# Nanobody design against a clan AA aspartic protease

The target was a clan AA aspartic protease from an Armatimonadota bacterium.

Target sequence: MEGVVRKLQAVIGIPFSILGRPDIVIEFVVDTGFSGELLLPKEAVEILGLPYQIDVMSTLADGVSRRVALHKATISWNGELLDVGVLATGNRPLLGTALLADHRLEIEFDEDSIVHVY

Starting nanobody, numbered sequentially along the chain: QVQLVESGGGLVQAGGSLRLSCTASGRDIDDLTNAWFRQAPGKEREFLATVFYNSDSKYYMDSVKGRFTISRDKGKNTVYLQMDSLKPEDTAVYYCTALDLRSFEFDYWGQGTQVTVSS

In silico complex, binder last:
């Protein structure tokens, strides 16, 4: 997969598969300090209609553990459909290391540089 | 920047209908995913319906499905919520929102329009 560097952030567009609709591409900031799969603000999860799964305890980059709703999404990841967890919290879309597992992330931190995920 | 202005609220008898309007400026609604929320006094804000930017696909919460219809008029840059079979529990301030999923901007909310459903 490929993304782009904007304002020194690695951004990757991820297609979401929502039943009976064309895929919706959402841009995620790569955050290697986030150990989950995906994170979206609560309102975005609601607007997208992502089904609730369970509450989990999540420790984000600030080191504080909190109870957060986990939702389910189906995404296209490296050409394959994948069911992933989406934490309904925060104020921006984050892509975590659980999705980057067994992949190589290459980033040159210059504006508009290509982000590579192998 | 997107600015959103809701209108069309008011007082209505139970079983009645209202159409809310949300007019956008600053951006074309074809680029935006639009949604309606409401907030009753003393309650948390509740999501109601979505219309998606890349299609005219719609999604509704079960509590309003079959009674409420979200739609768009691209020529007027306006999103609508048609509310039928209104109940007293539908009394709330109704908010329109717009989300640009590519830039992920969440700050696009209207100021709200009051809907009051009397029994």
């Amino acid at each position: 997969m490929e993304g782009v560097v904007r304002k020194l952030q690695a951004v990757i567009g991820i297609p979401f598969s929502i039943l009976g609709r064309p895929d919706i591409v959402i841009e995620f900031v790569v955050d290697t300090g986030f150990s989950g799969e995906l994170l979206l603000p609560k309102e975005a999860v609601e607007i997208l209609g992502l089904p609730y799964q369970i509450d989990v305890m999540s420790t984000l980059a600030d080191g504080v553990s909190r109870r957060v709703a986990l939702h389910k999404a189906t995404i296209s990841w490296n050409g394959e459909l994948l069911d992933v967890g989406v934490l309904a919290t925060g104020n921006r879309p984050l892509l975590g290391t659980a999705l980057l597992a067994d992949h190589r992330l290459e980033i040159e931190f210059d504006e508009d540089s290509i982000v590579h995920v192998y | 920047q997107v600015q959103l202005v809701e209108s069309g609220g008011g007082l209505v008898q139970a079983g009645g209908s209202l159409r809310l309007s949300c007019t956008a400026s600053g951006r074309d609604i074809d680029d935006l995913t639009n949604a309606w929320f409401r907030q009753a006094p003393g309650k948390e804000r509740e999501f109601l319906a979505t219309v998606f930017y890349n299609s005219d696909s719609k999604y509704y919460m079960d509590s309003v499905k079959g009674r409420f219809t979200i739609s768009r008029d691209k020529g007027k840059n306006t999103v609508y919520l048609q509310m039928d079979s209104l109940k007293p529990e539908d009394t709330a301030v109704y908010y329109c929102t717009a989300l640009d999923l590519r830039s992920f901007e969440f700050d696009y909310w209207g100021q709200g329009t009051q809907v009051t459903v009397s029994s």

All structures and binding outcomes described here were computed, and none was measured.

## Round 1: A35W, R102N

In the binder's CDR1, A35 rested against the target's helix residue I47, while R102 in CDR3 only grazed target E27. Swapping them for tryptophan and asparagine greatly reduced predicted binding relative to the starting design, which remained the reference (the best design so far). The variant could not be placed reliably on the target. An indole may have been too large for the space alanine occupied.

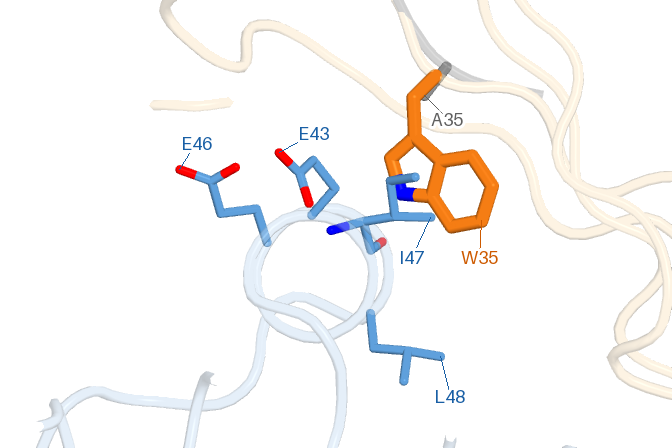
A35W overlaid on the reference pose near target E43, E46, I47 and L48, with the old side chain gray, the new one orange and target residues blue. Here and below, any dashes link polar atoms that lie close in one sampled model; only those that persist from model to model count as bonds in the text.

## Round 2: S55I, F106Y

The binder's S55 (CDR2) touched target P22, and its F106 (CDR3) lay against target P41, E43 and A44. With isoleucine and tyrosine in their places, the design was predicted to bind far worse and was dropped. No dependable complex emerged, so a cost from either the branched side chain or the added hydroxyl was only conjecture.

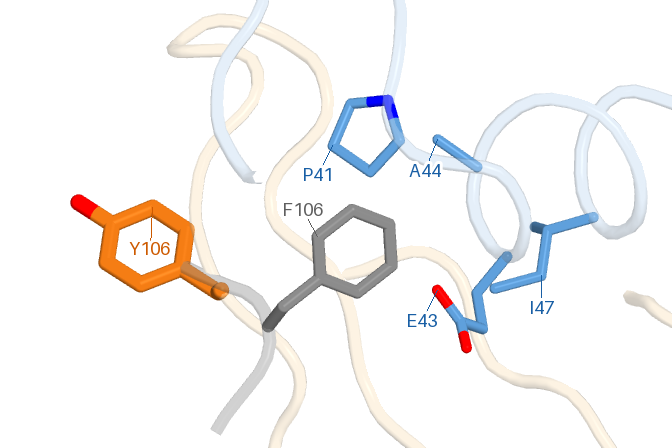
F106Y overlaid on the reference pose, with target P41, E43, A44 and I47.

## Round 3: Y53L, F104I, F106D

Binder Y53 (CDR2) brushed target I24 and V25. In CDR3, F104 covered target I26, L40, A44 and P93, next to F106 at the start of the target helix. Computed binding went down sharply, and the swaps were discarded. The binding mode became uncertain, possibly because both rings left a largely nonpolar patch while an aspartate arrived near target E43.

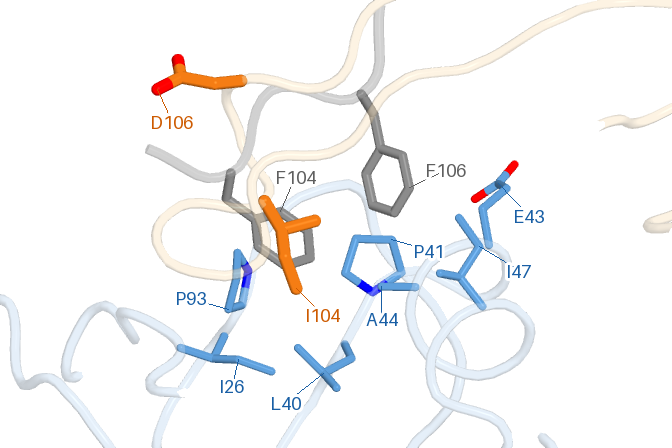
F104I and F106D, with target I26, L40, P41, E43, A44 and P93.

## Round 4: F52Y, R102T, F104E

The binder's F52 (CDR2) sat against target R21, I24 and L48. R102 had marginal contact with target E27, and F104 lay on the nonpolar patch around target I26 and L40. This variant came out ahead in the prediction and became the reference, carrying all three swaps forward.

Y52 hydrogen-bonded to target R21 and the backbone of I47, and touched P22. T102 settled against target E27, and E104 lay by target K7. Binder L101 gained a backbone-to-backbone hydrogen bond with E27, although binder T50 lost its bond to the I47 backbone. Tyrosine's hydroxyl and the pairing with the target strand plausibly helped, but no swap was tested alone.

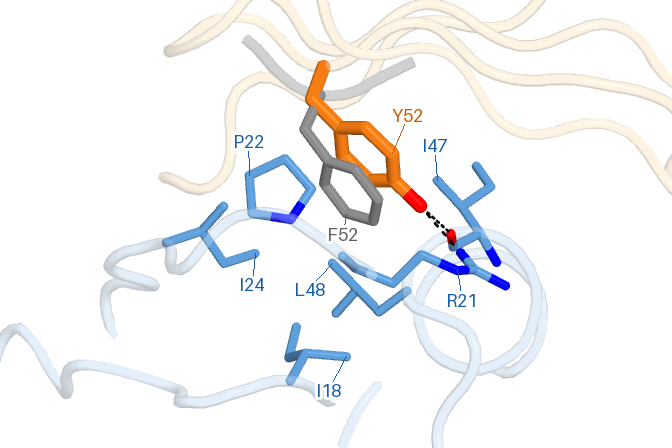
F52Y, with target R21, P22, I24, I47 and L48.

## Round 5: N54R, Y59W

In the binder's CDR2, N54 hydrogen-bonded to the backbone of target D23, and Y59 leaned on target R21. The new design was a much poorer predicted binder, so the reference stood. It had no trustworthy placement. Arginine may have been too long to reproduce asparagine's backbone bond, or tryptophan too broad for the space beside R21.

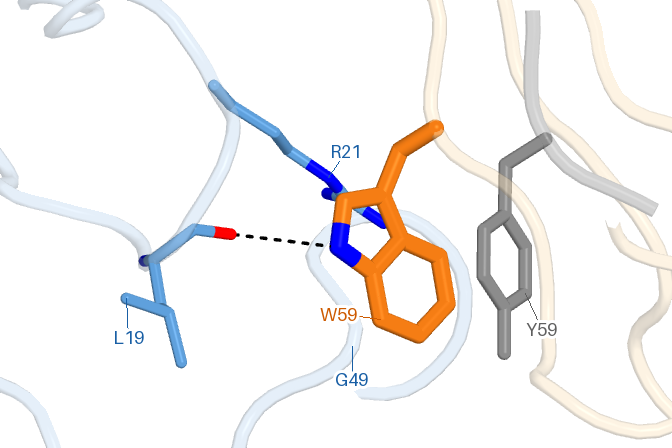
Y59W, with target L19, R21 and G49.

## Round 6: N54L, E104K, D107E

These swaps replaced binder N54, bonded to the target's D23 backbone, and two CDR3 acids: E104, touching target K7, and D107, close to the like charge of target E43. Predicted binding fell steeply and none was kept. With the complex unresolved, the reasons were inferential: leucine's side chain cannot hydrogen-bond, and lysine would bring positive charge toward K7.

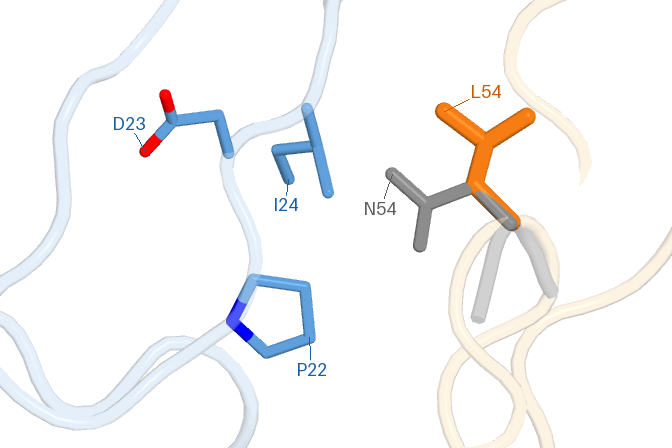
N54L overlaid on the reference pose, with target P22, D23 and I24.

## Round 7: L101R, F106L

Binder L101 (CDR3) lay on target I24 and I26 while its backbone paired with E27. Binder F106 contacted target P41, A44 and P93. The variant finished far behind in the prediction and was set aside. No convincing complex was found, and a charged arginine pressed against isoleucines seemed a likely liability.

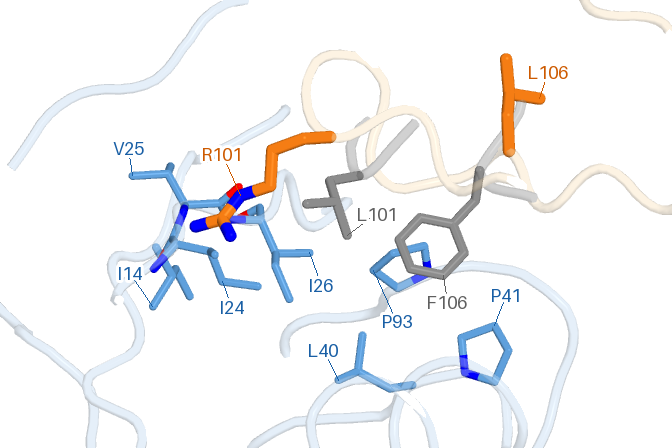
L101R and F106L overlaid on the reference pose, with target I24, I26, L40, P41 and P93.

## Round 8: T102A, S103G, F106L

In the binder's CDR3, T102 and S103 both touched target E27, and the S103 backbone hydrogen-bonded to target R92. F106 again started against target P41, A44 and P93. Making all three smaller lowered computed binding by a wide margin, leaving the reference in place. The docking was unreliable, perhaps because trimmed side chains and a flexible glycine loosened the loop.

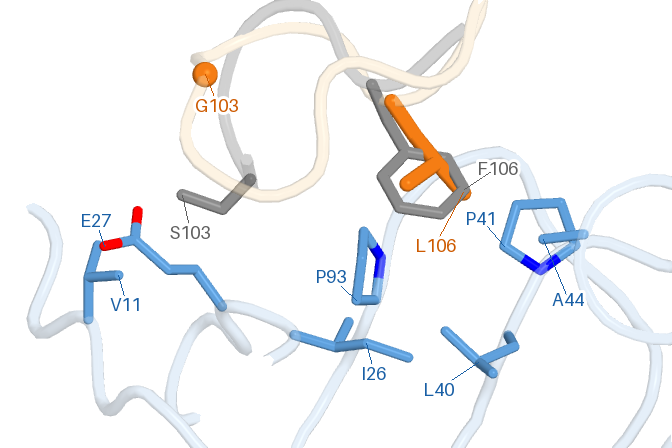
F106L and S103G, with target V11, I26, E27, P41, A44 and P93.

## Round 9: T50W, Y52E, L101V

Binder T50 (CDR2) touched target I47, Y52 bonded to target R21 and the I47 backbone, and L101 covered target I24 and I26. Predicted binding was heavily reduced, and the swaps were abandoned. No clear binding mode remained. Glutamate could in principle pair with R21 but lacked the ring's flat surface, and tryptophan may have crowded I47.

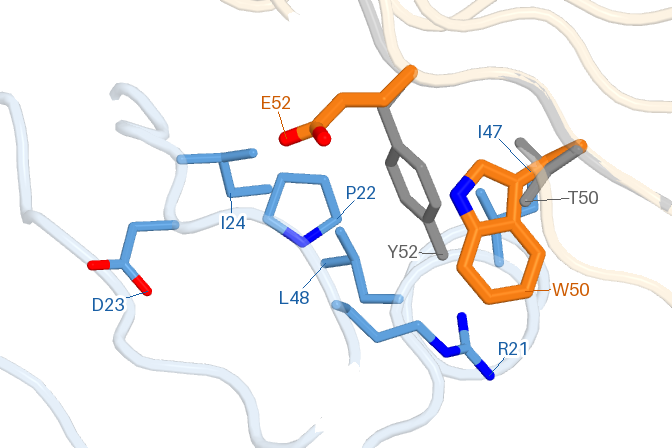
Y52E and T50W overlaid on the reference pose, with target R21, P22, I24, I47 and L48.

## Round 10: Y52N, Y53L, D107Y

On the binder, Y52 bridged the target's R21 loop and helix, Y53 now rested on target I24, and D107 sat near target E43. The result was predicted to bind much worse and was not retained. Its position on the target was undetermined. Asparagine was probably too short to span tyrosine's contacts, and any relief of charge repulsion at 107 did not compensate.

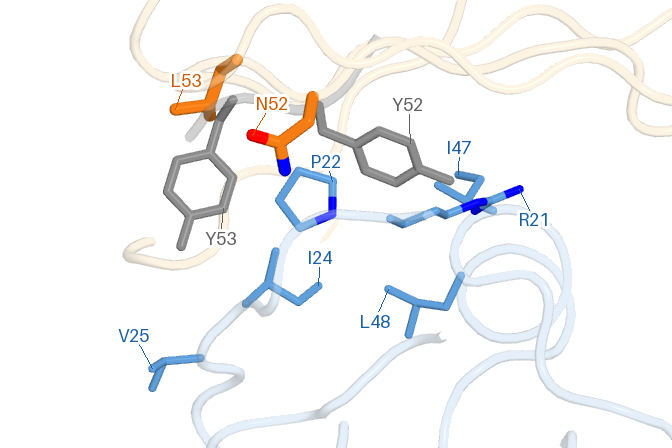
Y52N and Y53L, with target R21, P22, I24, V25 and I47.

## Round 11: A35L, S55F, S103E

Binder A35 abutted target I47, S55 skimmed target P22, and S103 lay against target E27 with a backbone bond to R92. Computed binding dropped a long way, so the reference was kept. The model offered no firm arrangement. Leucine may have crowded the helix, as suspected for tryptophan in round 1, and glutamate at 103 could have repelled E27.

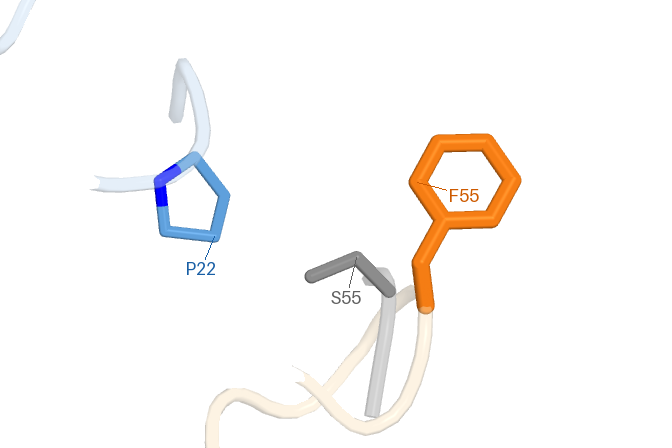
S55F overlaid on the reference pose, beside target P22.

## Round 12: L101R, F106V, D107R

All three swaps fell in the binder's CDR3, where L101 met target I24 and I26, F106 met target P41, A44 and P93, and D107 neighbored target E43. The design came out well behind in the prediction and was rejected, with no credible complex. Arginine at 107 might have attracted E43, but as in round 7, arginine at 101 faced a nonpolar surface.

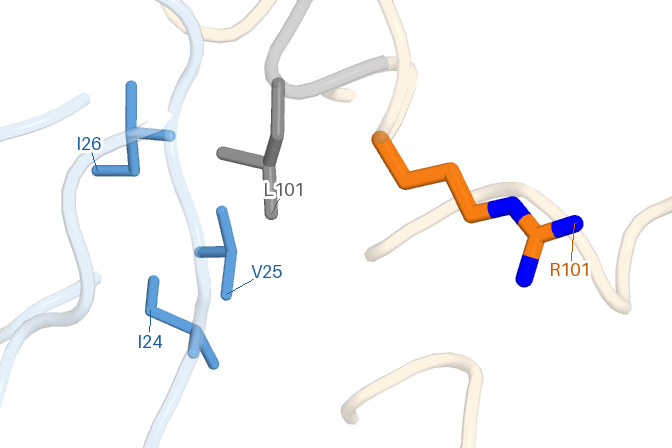
L101R overlaid on the reference pose, with target I24, V25 and I26.

## Round 13: T50N, L99Y, L101F

Binder T50 touched target I47, L99 (CDR3) nestled against target A44 and I47, and L101 lay along the target's I24–I26 strand. This combination was a far poorer predicted binder and went no further. Its placement was too uncertain to read, though two aromatic rings may have overfilled a surface that accommodated leucines.

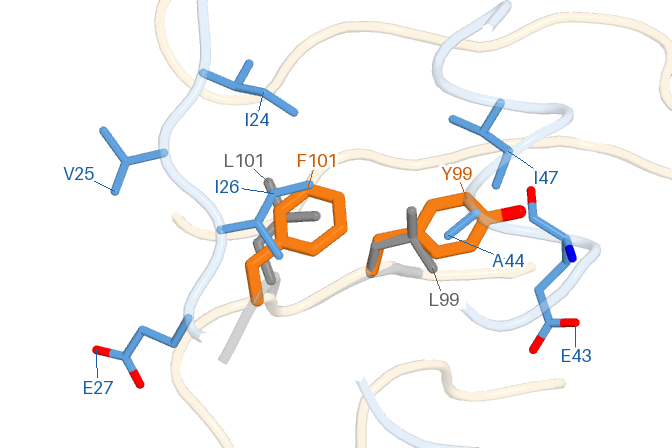
L101F and L99Y overlaid on the reference pose, with target I24, I26, E27, A44 and I47.

## Round 14: N54F, Y59L

The binder's N54 held the backbone of target D23, and its Y59 contacted target R21. Phenylalanine and leucine at these sites cut predicted binding severely, and the reference stayed. Again no reliable structure resulted. Loss of asparagine's hydrogen bond would fit rounds 5 and 6 too, although position 54 never changed alone.

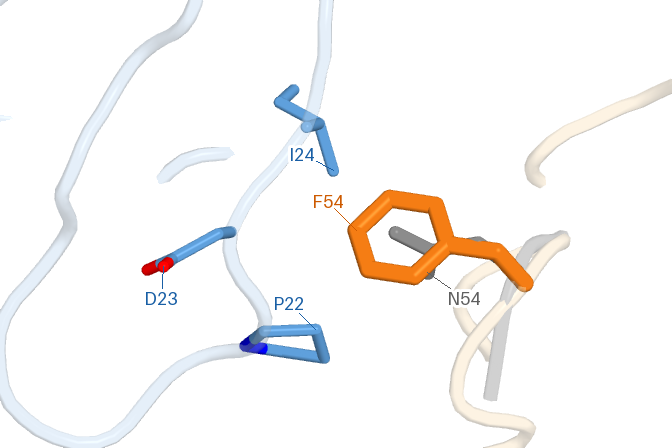
N54F overlaid on the reference pose, with target P22, D23 and I24.

## Round 15: S57Y, Y59D, L99Y

Binder S57 (CDR2) touched target P22, Y59 touched target R21, and L99 sat on target A44 and I47. Computed binding went down, and the swaps were not adopted.

Y57 hydrogen-bonded to target R21 and D59 formed a salt bridge with it, while Y99 kept I47 but lost A44. Elsewhere, binder Y52 lost its bond to the I47 backbone and L101 its backbone pairing with target E27. Those losses apparently outweighed the additions, which included a salt bridge from the binder's framework R45 to target E43.

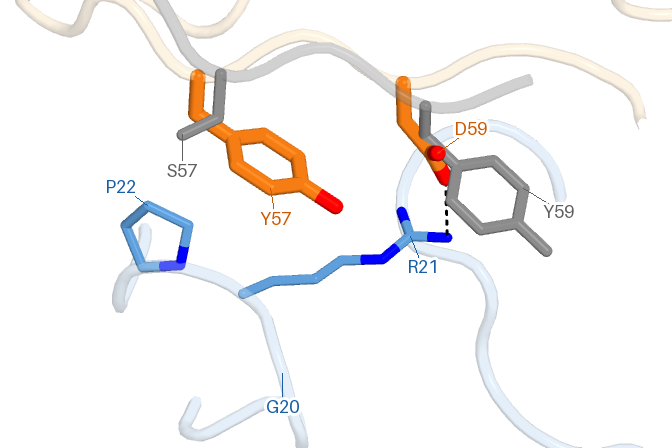
S57Y and Y59D, with target G20, R21 and P22.

## Round 16: Y52M, Y59R, L101I

Binder Y52 and Y59 both engaged target R21, with Y52 also reaching P22 and the I47 backbone. Binder L101 lay on target I24 and I26. The variant was predicted to bind far worse and was discarded.

M52 touched only target I24. R59 bonded to the backbones of target E46 and I47 but put its positive charge near R21. Since I101 preserved the strand contacts and the E27 pairing, the disruption around R21 was the likelier cause.

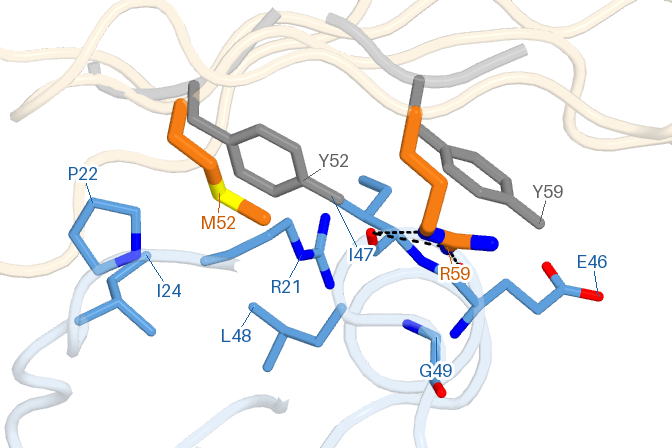
Y52M and Y59R, with target R21, P22, I24, E46 and I47.

## Round 17: T33V, S55D, E105M

Binder T33 (CDR1) made only glancing contact with target I47, as did S55 with target P22. Binder E105 (CDR3) had no consistent partner. Predicted binding was greatly improved, and the design became the reference with all three swaps.

D55 sat more firmly on P22, but V33 remained peripheral and M105 had no stable contact. Binder R45 gained a salt bridge with target E43, N54 reached P22, and Y52 met target L48 while losing its I47 backbone bond. Binder T50 and Y53 also lost contacts. These shifts did not readily explain so large a gain, or single out a swap.

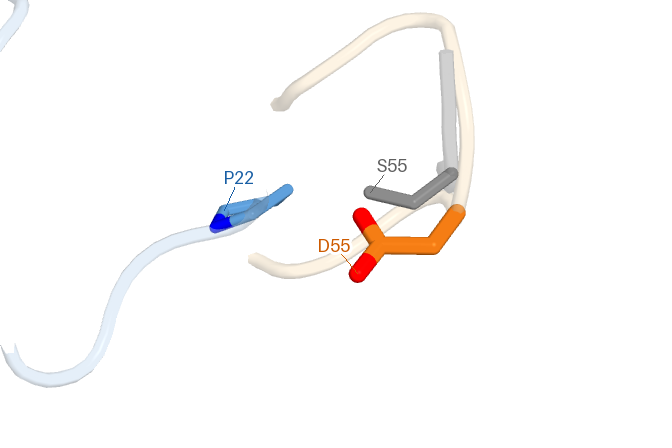
S55D beside target P22.

## Round 18: N34M, F106P

Binder N34 (CDR1) had no lasting contact with the target, whereas F106 now spread across target I26, L40, P41, A44 and P93. The variant was a better predicted binder, and both swaps entered the reference.

Neither M34 nor P106 touched the target consistently. Instead, binder M105 covered target L40, P41, A44 and P93. Binder S103 gained contact with target V11 and a backbone bond to E27, and D107 no longer sat close to target E43. Proline may have reshaped CDR3 so that methionine took over the patch, an option that earlier variants at 106 lacked. A contribution from M34 could not be excluded.

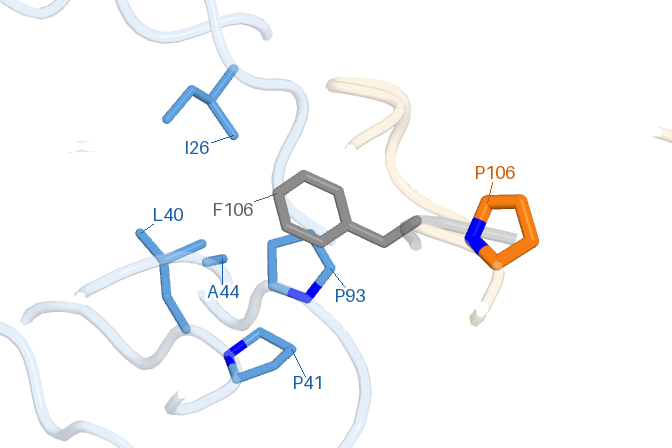
F106P, with target I26, L40, P41, A44 and P93.

## Round 19: T50Y, E104Y

Binder T50 lightly brushed target R21 and I47, and E104 by now formed a salt bridge with target K7. Tyrosine at both positions sent computed binding far down, and the reference was retained. No well-defined complex was obtained. Losing the charge pair, or crowding at position 50, could have been responsible.

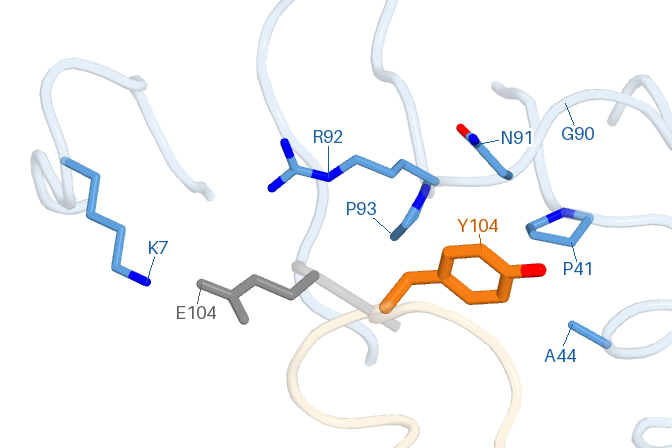
E104Y overlaid on the reference pose, with target K7, N91, R92 and P93.

## The final design

The best design overall came from round 18 and carried T33V, N34M, F52Y, S55D, R102T, F104E, E105M and F106P. It was predicted to bind far better than the starting nanobody, with a confidently modelled interface.

Final sequence: QVQLVESGGGLVQAGGSLRLSCTASGRDIDDLVMAWFRQAPGKEREFLATVYYNDDSKYYMDSVKGRFTISRDKGKNTVYLQMDSLKPEDTAVYYCTALDLTSEMPDYWGQGTQVTVSS

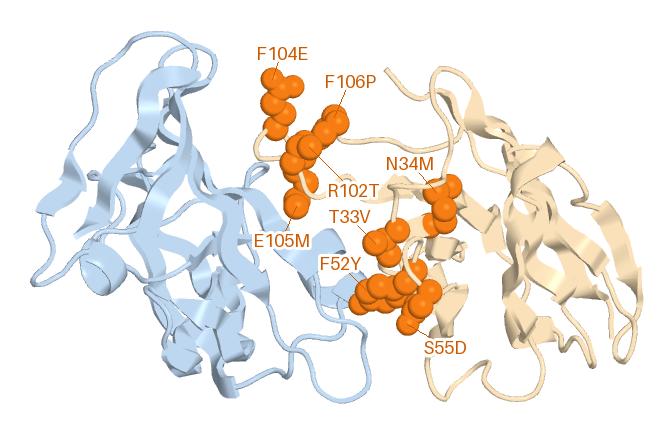
The final complex, with the target pale blue, the binder pale orange and side chains that differ from the start as orange spheres.

## What the target wants from a binder

Swaps always came in groups, so each positional preference was an inference. At the target helix, the predictions favored nonpolar cover for I47 from binder A35, L99 and framework F37 and F47, with R45 pairing with target E43. Position 35 seemed to need a small side chain, and variants with bulky rings at 50 or 99 fell behind.

At the target's G20–D23 loop, they favored tyrosines at binder 52 and 59, offering both a ring and a hydrogen bond. Asparagine at 54 held the D23 backbone, and a small polar residue at 55 sat on P22. Large hydrophobes at 54 or 55, and positive charge beside R21, appeared only in poorer predicted binders.

Along the target's I24–E27 strand, they favored an aliphatic residue at binder 101, serine at 103 and backbone hydrogen bonds from both to E27. Glutamate at 104 complemented target K7. The patch of target L40, P41, A44 and P93 favored a nonpolar cover, best supplied by binder M105 alongside P106. The predictions argued against arginine at 101, an acid at 103, lysine or tyrosine at 104, and new side-chain bonds that came at the cost of backbone pairing with the strand.